The target was an SseB protein N-terminal domain-containing protein from Rosistilla.

Target sequence, possibly a single domain: MDDLSSESVNLQPWLLLSDAGPACWQMQDDRIALAMFTDQAKAQQYATNAQLQNSQCLQPSPIDLVRTMAMCVEGAIEVAVLDPDQNSARRVFDLPVILKKVRDDLRAGKPLTW

Starting nanobody, numbered sequentially along the chain: AVQLQASGGGFVQPGGSLRLSCAASGFTFSMPSMGWFRQAPGKEREFVSAITRLGRSTYYADSVKGRFTISRDNSKNTVYLQMNSLRAEDTATYYCAATLNASTKESKYGYWGQGTQVTVSS

Folding the sequences together gives this model.
């Protein structure tokens, strides 16, 4: 897996979506994070382990992902996590920071990166 | 762009009925969780009802339980609020709102319609 700390361009995460909305993960500090996955198999395994019935794996377009992140922040979900399992996640994202960066990049004519 | 359009308000006598509609467009998952809130002049906006994306769960403020019914038709991207046994205290501007995860808390809703007026009076 590429080092996400030095390259952010290639992340196109998967989400789990149910009647209740996209799946979220409770961090140890009690914050609620949007759950994101680097591939469909990890999302499916998470859904099975968390017993998320009637969920759907989907890989949103970059624009739809940004819209989802914006809706999260408007609903007081200000973090996302990558590849969570029972006890840990690979990476934590500050959603307001990402949204500001994306807005600034679009204003400057730059491609969307994470 | 995200758009919510509320309609169906009007003037009605006490004991009457109205059906509000909220048409939604521009959302990522096509069908967001939706809520209805209302605000009478000089009062705080208050929760009325909410429904999950596919309509499997619904929620109501105590003051409207048994009189109001929320529903949705996802083929039309529209949420409805059937209001029966209306009383003067139901007079308010009714707003529909959208979020990812349904809630009774107004702060959880990031997208709001313009509102539709409901007036219950003799």
């Amino acid at each position: 897996m590429d080092d996400l700390s030095s390259e952010s361009v290639n992340l196109q995460p998967w989400l789990l979506l149910s009647d209740a909305g996209p799946a979220c993960w409770q961090m140890q500090d009690d914050r609620i994070a949007l759950a994101m996955f680097t591939d469909q198999a990890k999302a499916q395994q998470y859904a099975t382990n968390a017993q998320l019935q009637n969920s759907q794996c989907l890989q949103p377009s970059p624009i739809d992902l940004v819209r989802t992140m914006a809706m999260c922040v408007e609903g007081a979900i200000e973090v996302a996590v990558l590849d969570p399992d029972q006890n840990s996640a690979r990476r934590v994202f500050d959603l307001p920071v990402i949204l500001k960066k994306v807005r600034d990049d679009l204003r400057a004519g730059k491609p969307l990166t994470w | 762009a995200v758009q919510l359009q509320a309609s169906g308000g009007g003037f009605v006598q006490p004991g009457g009925s109205l059906r509000l509609s909220c048409a939604a467009s521009g959302f990522t998952f096509s069908m967001p969780s939706m809520g209805w809130f209302r605000q009478a002049p000089g009062k705080e906006r208050e929760f009325v009802s909410a429904i999950t994306r596919l309509g499997r769960s619904t929620y109501y403020a105590d003051s409207v339980k048994g009189r109001f019914t929320i529903s949705r038709d996802n083929s039309k991207n529209t949420v409805y609020l059937q209001m029966n046994s209306l009383r003067a205290e139901d007079t308010a501007t009714y707003y529909c709102a959208a979020t990812l995860n349904a809630s009774t808390k107004e702060s959880k809703y990031g997208y709001w319609g313009q509102g539709t007026q409901v007036t219950v009076s003799s």

All structures and effects on binding described here were predicted by computation, and none was measured.

The first variant, p.Phe27Tyr + p.Thr28Gln in CDR1, scored about level with the starting design, which remained the running best. Phe27 had rested against target Met71; tyrosine kept that contact, reached target Arg67 and formed a hydrogen bond to Thr68 on the same helix. Thr28 had only grazed the helix, and glutamine found no lasting partner. The added contacts brought no net predicted gain.

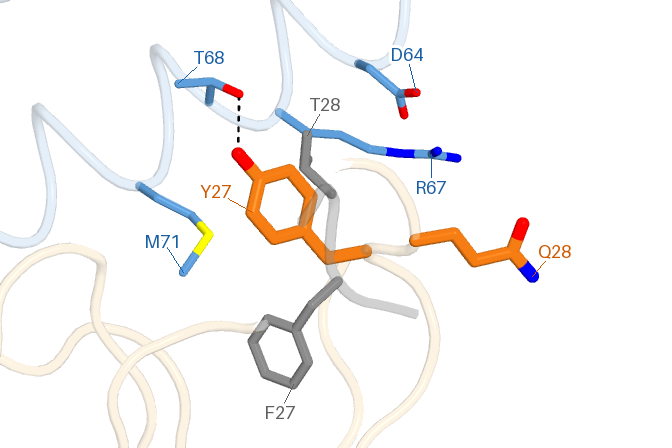
The site of p.Phe27Tyr + p.Thr28Gln, with old side chains in gray, new ones in orange, and target Asp64, Arg67, Thr68 and Met71 in blue. Dashes in these pictures mark polar contacts in a single prediction; the description keeps to bonds found in a majority of the models.

The variant p.Ser33Lys + p.Tyr111His came out far behind in the prediction. Ser33 in CDR1 had brushed target Asp19, and Tyr111 in CDR3 had lain against target Met71. The variant could not be placed reliably on the target, so there were no new contacts to explain the loss.

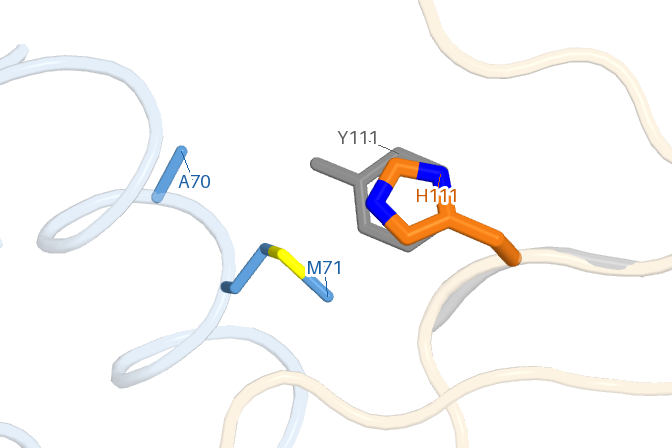
The mutation p.Tyr111His beside target Ala70 and Met71.

With p.Arg53Asn + p.Asn101Tyr, predicted binding was much weaker. Arg53 in CDR2 had leaned on target Leu17 and Asp19 and made hydrogen bonds to the target backbone at Ser18 and Asp19, while Asn101 in CDR3 had bonded to the backbone of target Ala20. Both mutations thus altered the hold on one loop, but no dependable complex emerged and their effects could not be separated.

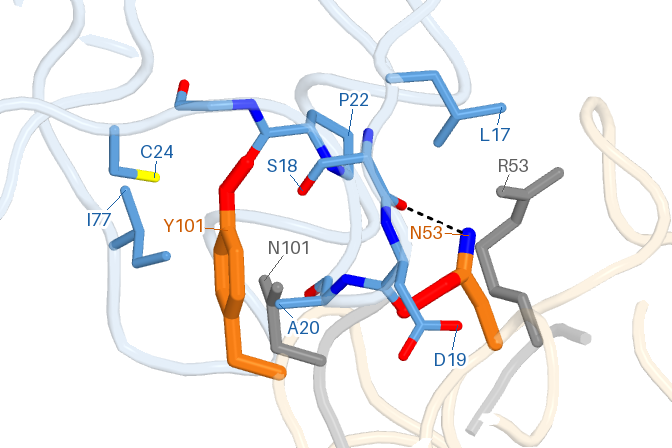
The pair p.Arg53Asn + p.Asn101Tyr near target Leu17, Ser18, Asp19, Ala20 and Pro22.

The single CDR2 mutation p.Thr52Asn was predicted to be severely damaging. Thr52 had both touched target Asp19 and formed a hydrogen bond to it, whereas the variant's position on the target was uncertain. Since asparagine can also donate hydrogen bonds, the site probably depended on threonine's compact shape and the placement of its hydroxyl.

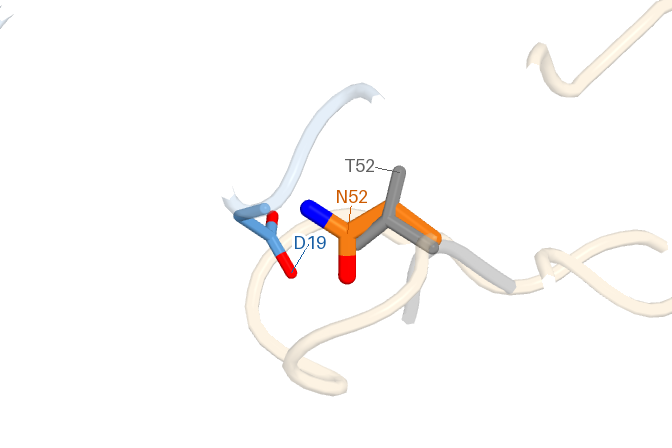
The mutation p.Thr52Asn next to target Asp19.

The CDR1 variant p.Phe27Met + p.Pro32Leu scored far above the starting design and became the running best. Met27 lay against target Arg67 as well as Met71, and Leu32 reached target Met71 where proline had made no stable contact. Binder Thr28 gained hydrogen bonds to target Asp64 and binder Val2 met target Arg67, although binder Phe29 and Leu100 gave up some packing. Flexible, nonpolar side chains plausibly fitted well around the target methionine, but this comparison could not divide the credit.

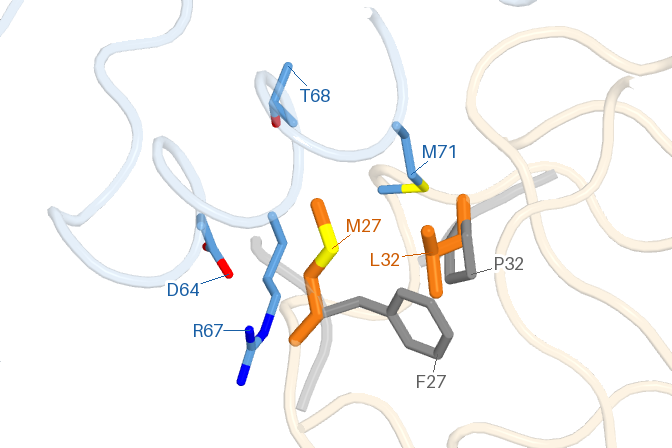
The pair p.Phe27Met + p.Pro32Leu with target Asp64, Arg67, Thr68 and Met71.

Built on that design, p.Leu32Phe + p.Asn101Leu was a far poorer predicted binder. It put a larger, rigid ring where Leu32 had met target Met71 and removed the amide that had bonded to target Ala20. Crowding at position 32 was one possible cause, though the modelled complex was too uncertain to confirm it.

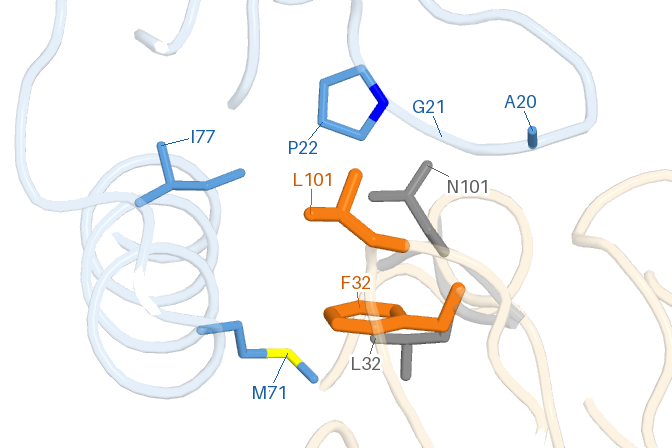
The pair p.Leu32Phe + p.Asn101Leu among target Ala20, Gly21, Pro22, Met71 and Ile77.

The combination p.Met31Trp + p.Ser57His scored far below the running best. In CDR1, Met31 had contacted target Leu17, Leu58 and Asp64; tryptophan kept both leucines and added target Leu15 and Pro60, but left Asp64. Binder Thr28 lost its backbone bond to that aspartate and binder Val2 lost target Arg67, suggesting that the bulky ring shifted the binder against the helix. In CDR2, position 57 only skimmed target Asp19 with either residue.

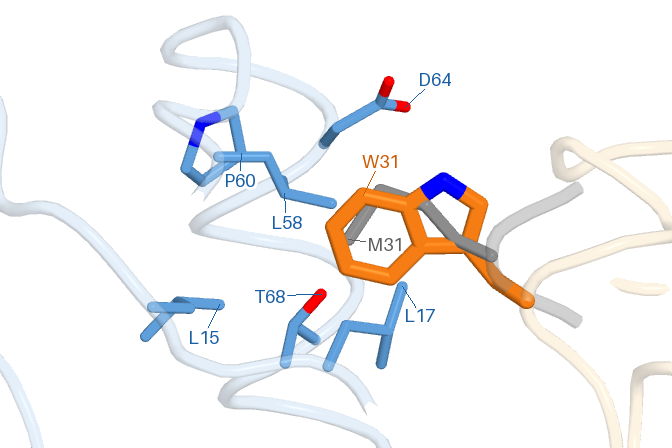
The mutation p.Met31Trp amid target Leu15, Leu17, Leu58, Pro60 and Asp64.

For p.Arg56Gln + p.Ala102Leu, predicted binding was weaker. Gln56 in CDR2 kept arginine's contact with target Asp19 and added a bond through its own backbone, while Leu102 in CDR3 stayed as marginal to target Ala20 as alanine had been. Binder Val2 lost target Arg67, but the contacts offered no clear explanation.

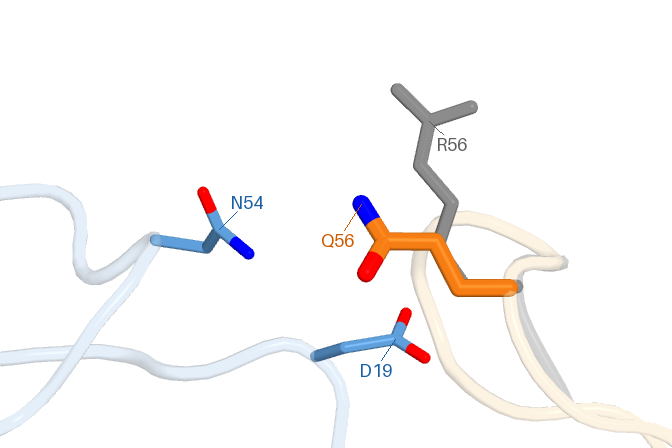
The mutation p.Arg56Gln with target Asp19 and Asn54.

On its own, p.Asn101Phe came out ahead in the prediction and was carried forward. It exchanged the hydrogen bond to target Ala20 for packing against target Gly21, Pro22 and Ile77, a largely nonpolar patch that apparently suited a phenyl ring. Binder Leu100 regained target Cys72, and the backbones of binder Gly26 and Gly55 bonded to target Arg67 and Asp19, respectively. The earlier losses with tyrosine or leucine here may therefore have come from the accompanying mutations, or from tyrosine's hydroxyl and leucine's different shape.

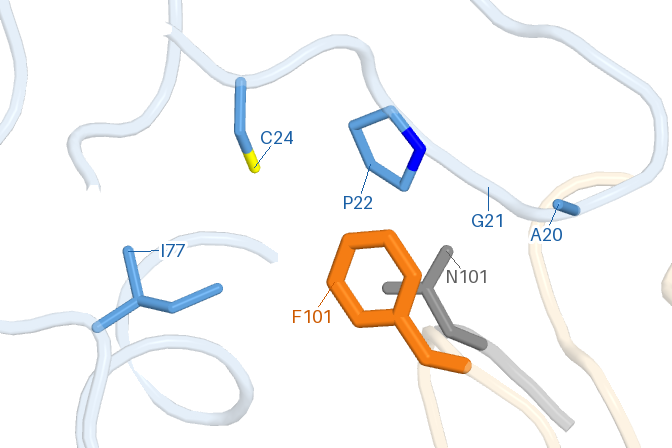
The mutation p.Asn101Phe beside target Ala20, Gly21, Pro22, Cys24 and Ile77.

The variant p.Met27Phe + p.Arg56Gly was a poorer predicted binder than the new running best. Met27 by now spanned target Arg67, Thr68 and Met71, and phenylalanine missed the threonine. Gly56 kept the backbone bond to target Asp19 but lacked arginine's packing against it, and binder Met31 lost target Asp64.

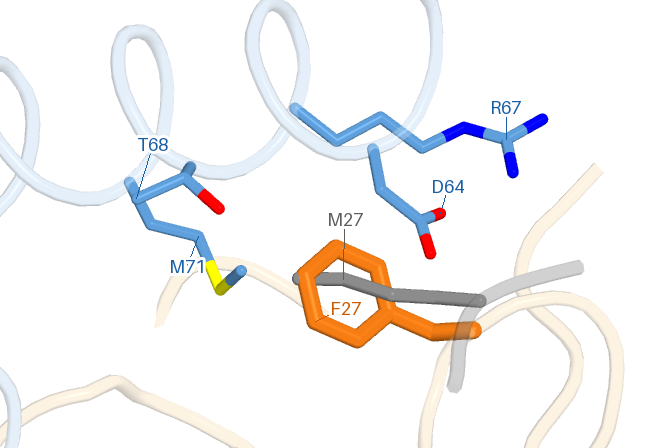
The mutation p.Met27Phe with target Asp64, Arg67, Thr68 and Met71.

Made alone, p.Met27Phe scored far below the running best. Target Thr68 again dropped out of contact with this position, and the links from binder Met31, Gly55 and Leu100 to target Asp64, Asp19 and Cys72, respectively, disappeared. This isolated the value of methionine, whose flexible chain probably followed the helix better than a rigid ring. It also implied that p.Arg56Gly had softened the preceding loss, for reasons that remained unclear.

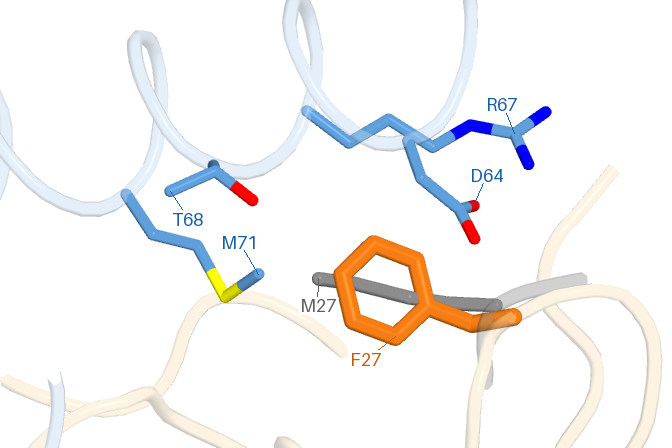
The single mutation p.Met27Phe facing target Asp64, Arg67, Thr68 and Met71.

Together, p.Thr52Arg + p.Gly110Leu were predicted to be damaging. Arg52 touched target Asp19 and Ala20 but, despite its complementary charge, did not reproduce threonine's hydrogen bond. Binder Arg53 and Gly55 also lost backbone bonds to that aspartate, although binder Ser57 gained a bond to it. In CDR3, Leu110 reached target Ala70, Met71 and Glu74, where glycine had scarcely met Glu74. Disruption in CDR2 may have outweighed that extra packing.

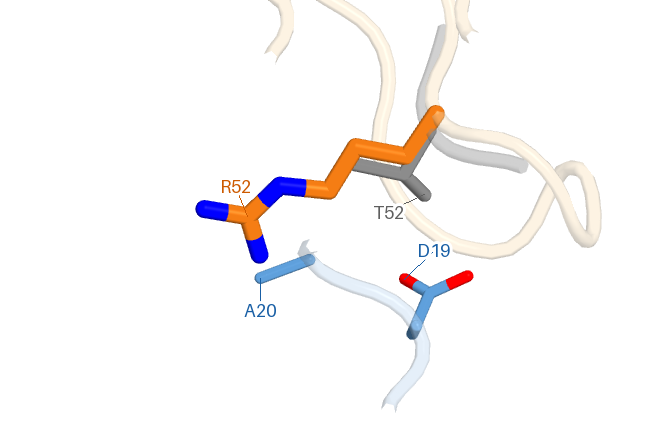
The mutation p.Thr52Arg next to target Asp19 and Ala20.

The CDR3 pair p.Gly110Ser + p.Tyr111Glu was predicted to be advantageous and entered the running best. Ser110 settled against target Glu74, and Glu111 preserved tyrosine's contact with target Met71, though it brought a negative charge close to Glu74. Binder Ala102 gained a main-chain bond with target Ala20, binder Phe101 took over target Cys72 from Leu100, and CDR2 lost some contact with target Asp19. Given the likely repulsion, the gain may have come from serine or a resettled loop, but neither mutation was tested alone.

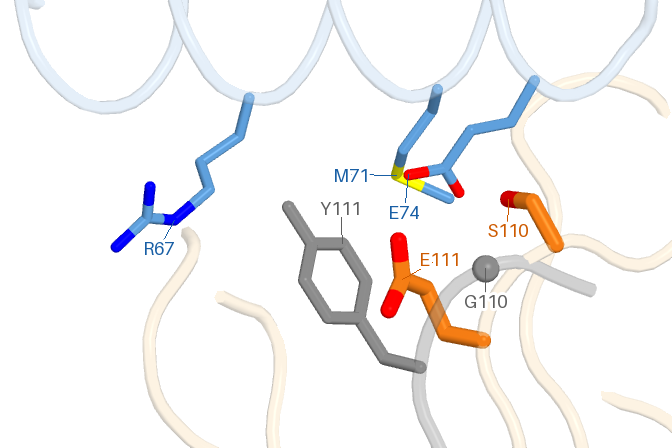
The pair p.Gly110Ser + p.Tyr111Glu near target Arg67, Met71 and Glu74.

Predicted binding was essentially unchanged by p.Gly26Ala + p.Ser110Thr, which was not retained. Position 26 in CDR1 bonded to target Arg67 through its backbone with either residue, and threonine met target Glu74 as serine had. Both sites seemed to have room for an extra methyl group.

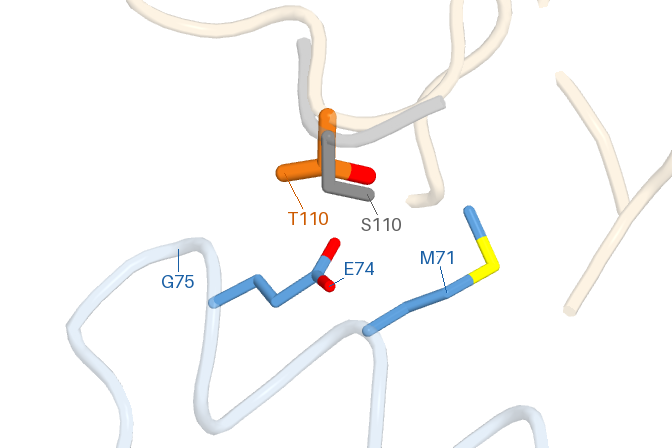
The mutation p.Ser110Thr with target Met71, Glu74 and Gly75.

The CDR3 variant p.Thr99Val + p.Ala102Ile was predicted to be tolerated, without displacing the running best. Valine, like threonine, hardly reached target Met71. Ile102 added packing against target Ala20 and kept the main-chain bond to it, an interaction that requires no particular side chain.

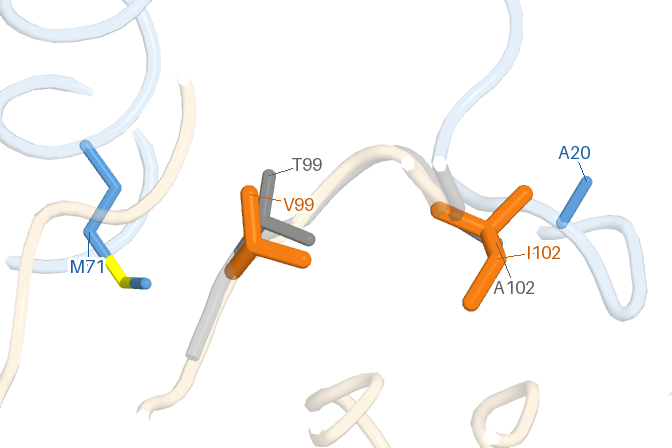
The pair p.Thr99Val + p.Ala102Ile beside target Ala20 and Met71.

The CDR2 mutation p.Ser57Arg came out about even in the prediction and was not carried forward. Arginine remained at the fringe of target Asp19, as serine had, and formed no salt bridge. Elsewhere, binder Phe101 traded target Cys72 for Gly21, and binder Ala102 lost its bond to target Ala20.

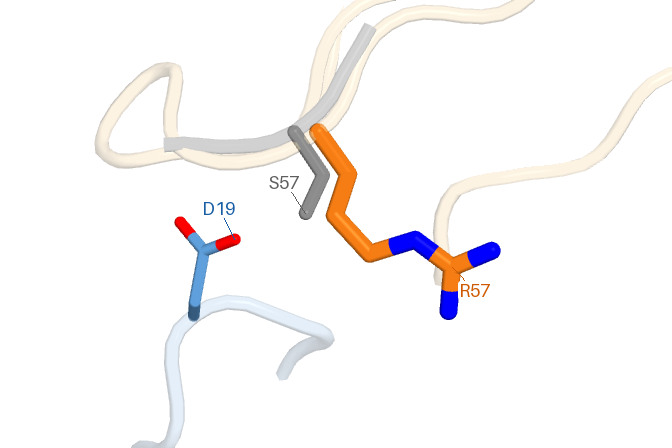
The mutation p.Ser57Arg near target Asp19.

The variant p.Arg53His scored below the running best. Histidine retained the packing on target Leu17 and Asp19 and the main-chain bond to Asp19, and also touched target Ala20 and Gly21. However, it lost arginine's hydrogen bonds to target Gln56 and the Ser18 backbone, and binder Glu111 parted from target Met71. Arginine's reach and hydrogen-bond donors appeared to matter more than the broader packing.

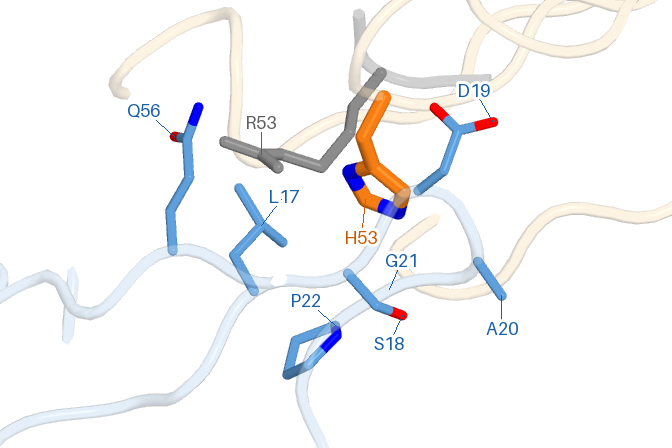
The mutation p.Arg53His among target Leu17, Ser18, Asp19, Ala20, Gly21 and Gln56.

The highest-ranked design in the series carried p.Phe27Met + p.Pro32Leu + p.Asn101Phe + p.Gly110Ser + p.Tyr111Glu. It was a far better predicted binder than the starting nanobody, and its interface was modelled with confidence.

Final sequence: AVQLQASGGGFVQPGGSLRLSCAASGMTFSMLSMGWFRQAPGKEREFVSAITRLGRSTYYADSVKGRFTISRDNSKNTVYLQMNSLRAEDTATYYCAATLFASTKESKYSEWGQGTQVTVSS

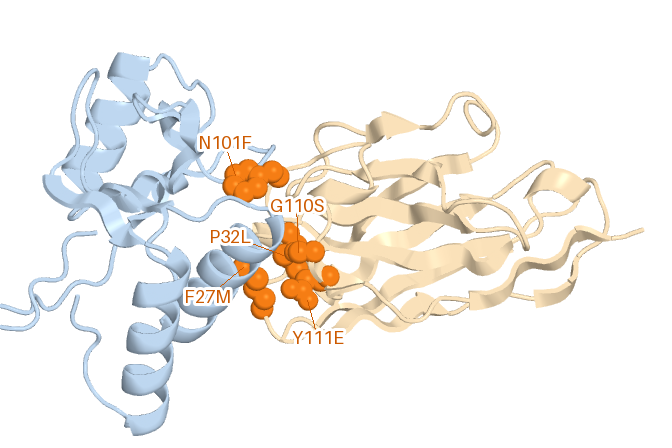
The whole final complex, with the target in pale blue, the binder in pale orange and side chains that differ from the start as orange spheres.

Overall, the predictions favored a binder that engaged three parts of this target. Along the target helix from Asp64 to Glu74, they favored flexible nonpolar side chains around Met71: most clearly methionine at binder position 27, accompanied by leucines at 32 and 100. Binder Thr28 and the Gly26 backbone supplied hydrogen bonds, and Met31 bridged the helix and the neighboring strand leucines. At the target's Asp19 loop, the preference was for precise polar contacts from a small hydroxyl-bearing threonine at binder position 52 and a long arginine at 53. On the target patch formed by Pro22, Cys24, Cys72 and Ile77, it was for phenylalanine over asparagine at binder position 101. Binder Ser110 and Glu111 were supported only as a pair.

The predictions disfavored phenylalanine at binder position 27, asparagine at 52 and histidine at 53. Tryptophan at 31, phenylalanine at 32, lysine at 33 and arginine at 52 were also suspect, though each appeared only alongside another mutation. Positions 26, 57, 99 and 102 accepted some changes without benefit, and extra packing was not favored in variants that also gave up hydrogen bonds to target Ser18, Asp19 or Asp64 from binder positions 53, 52 or 28.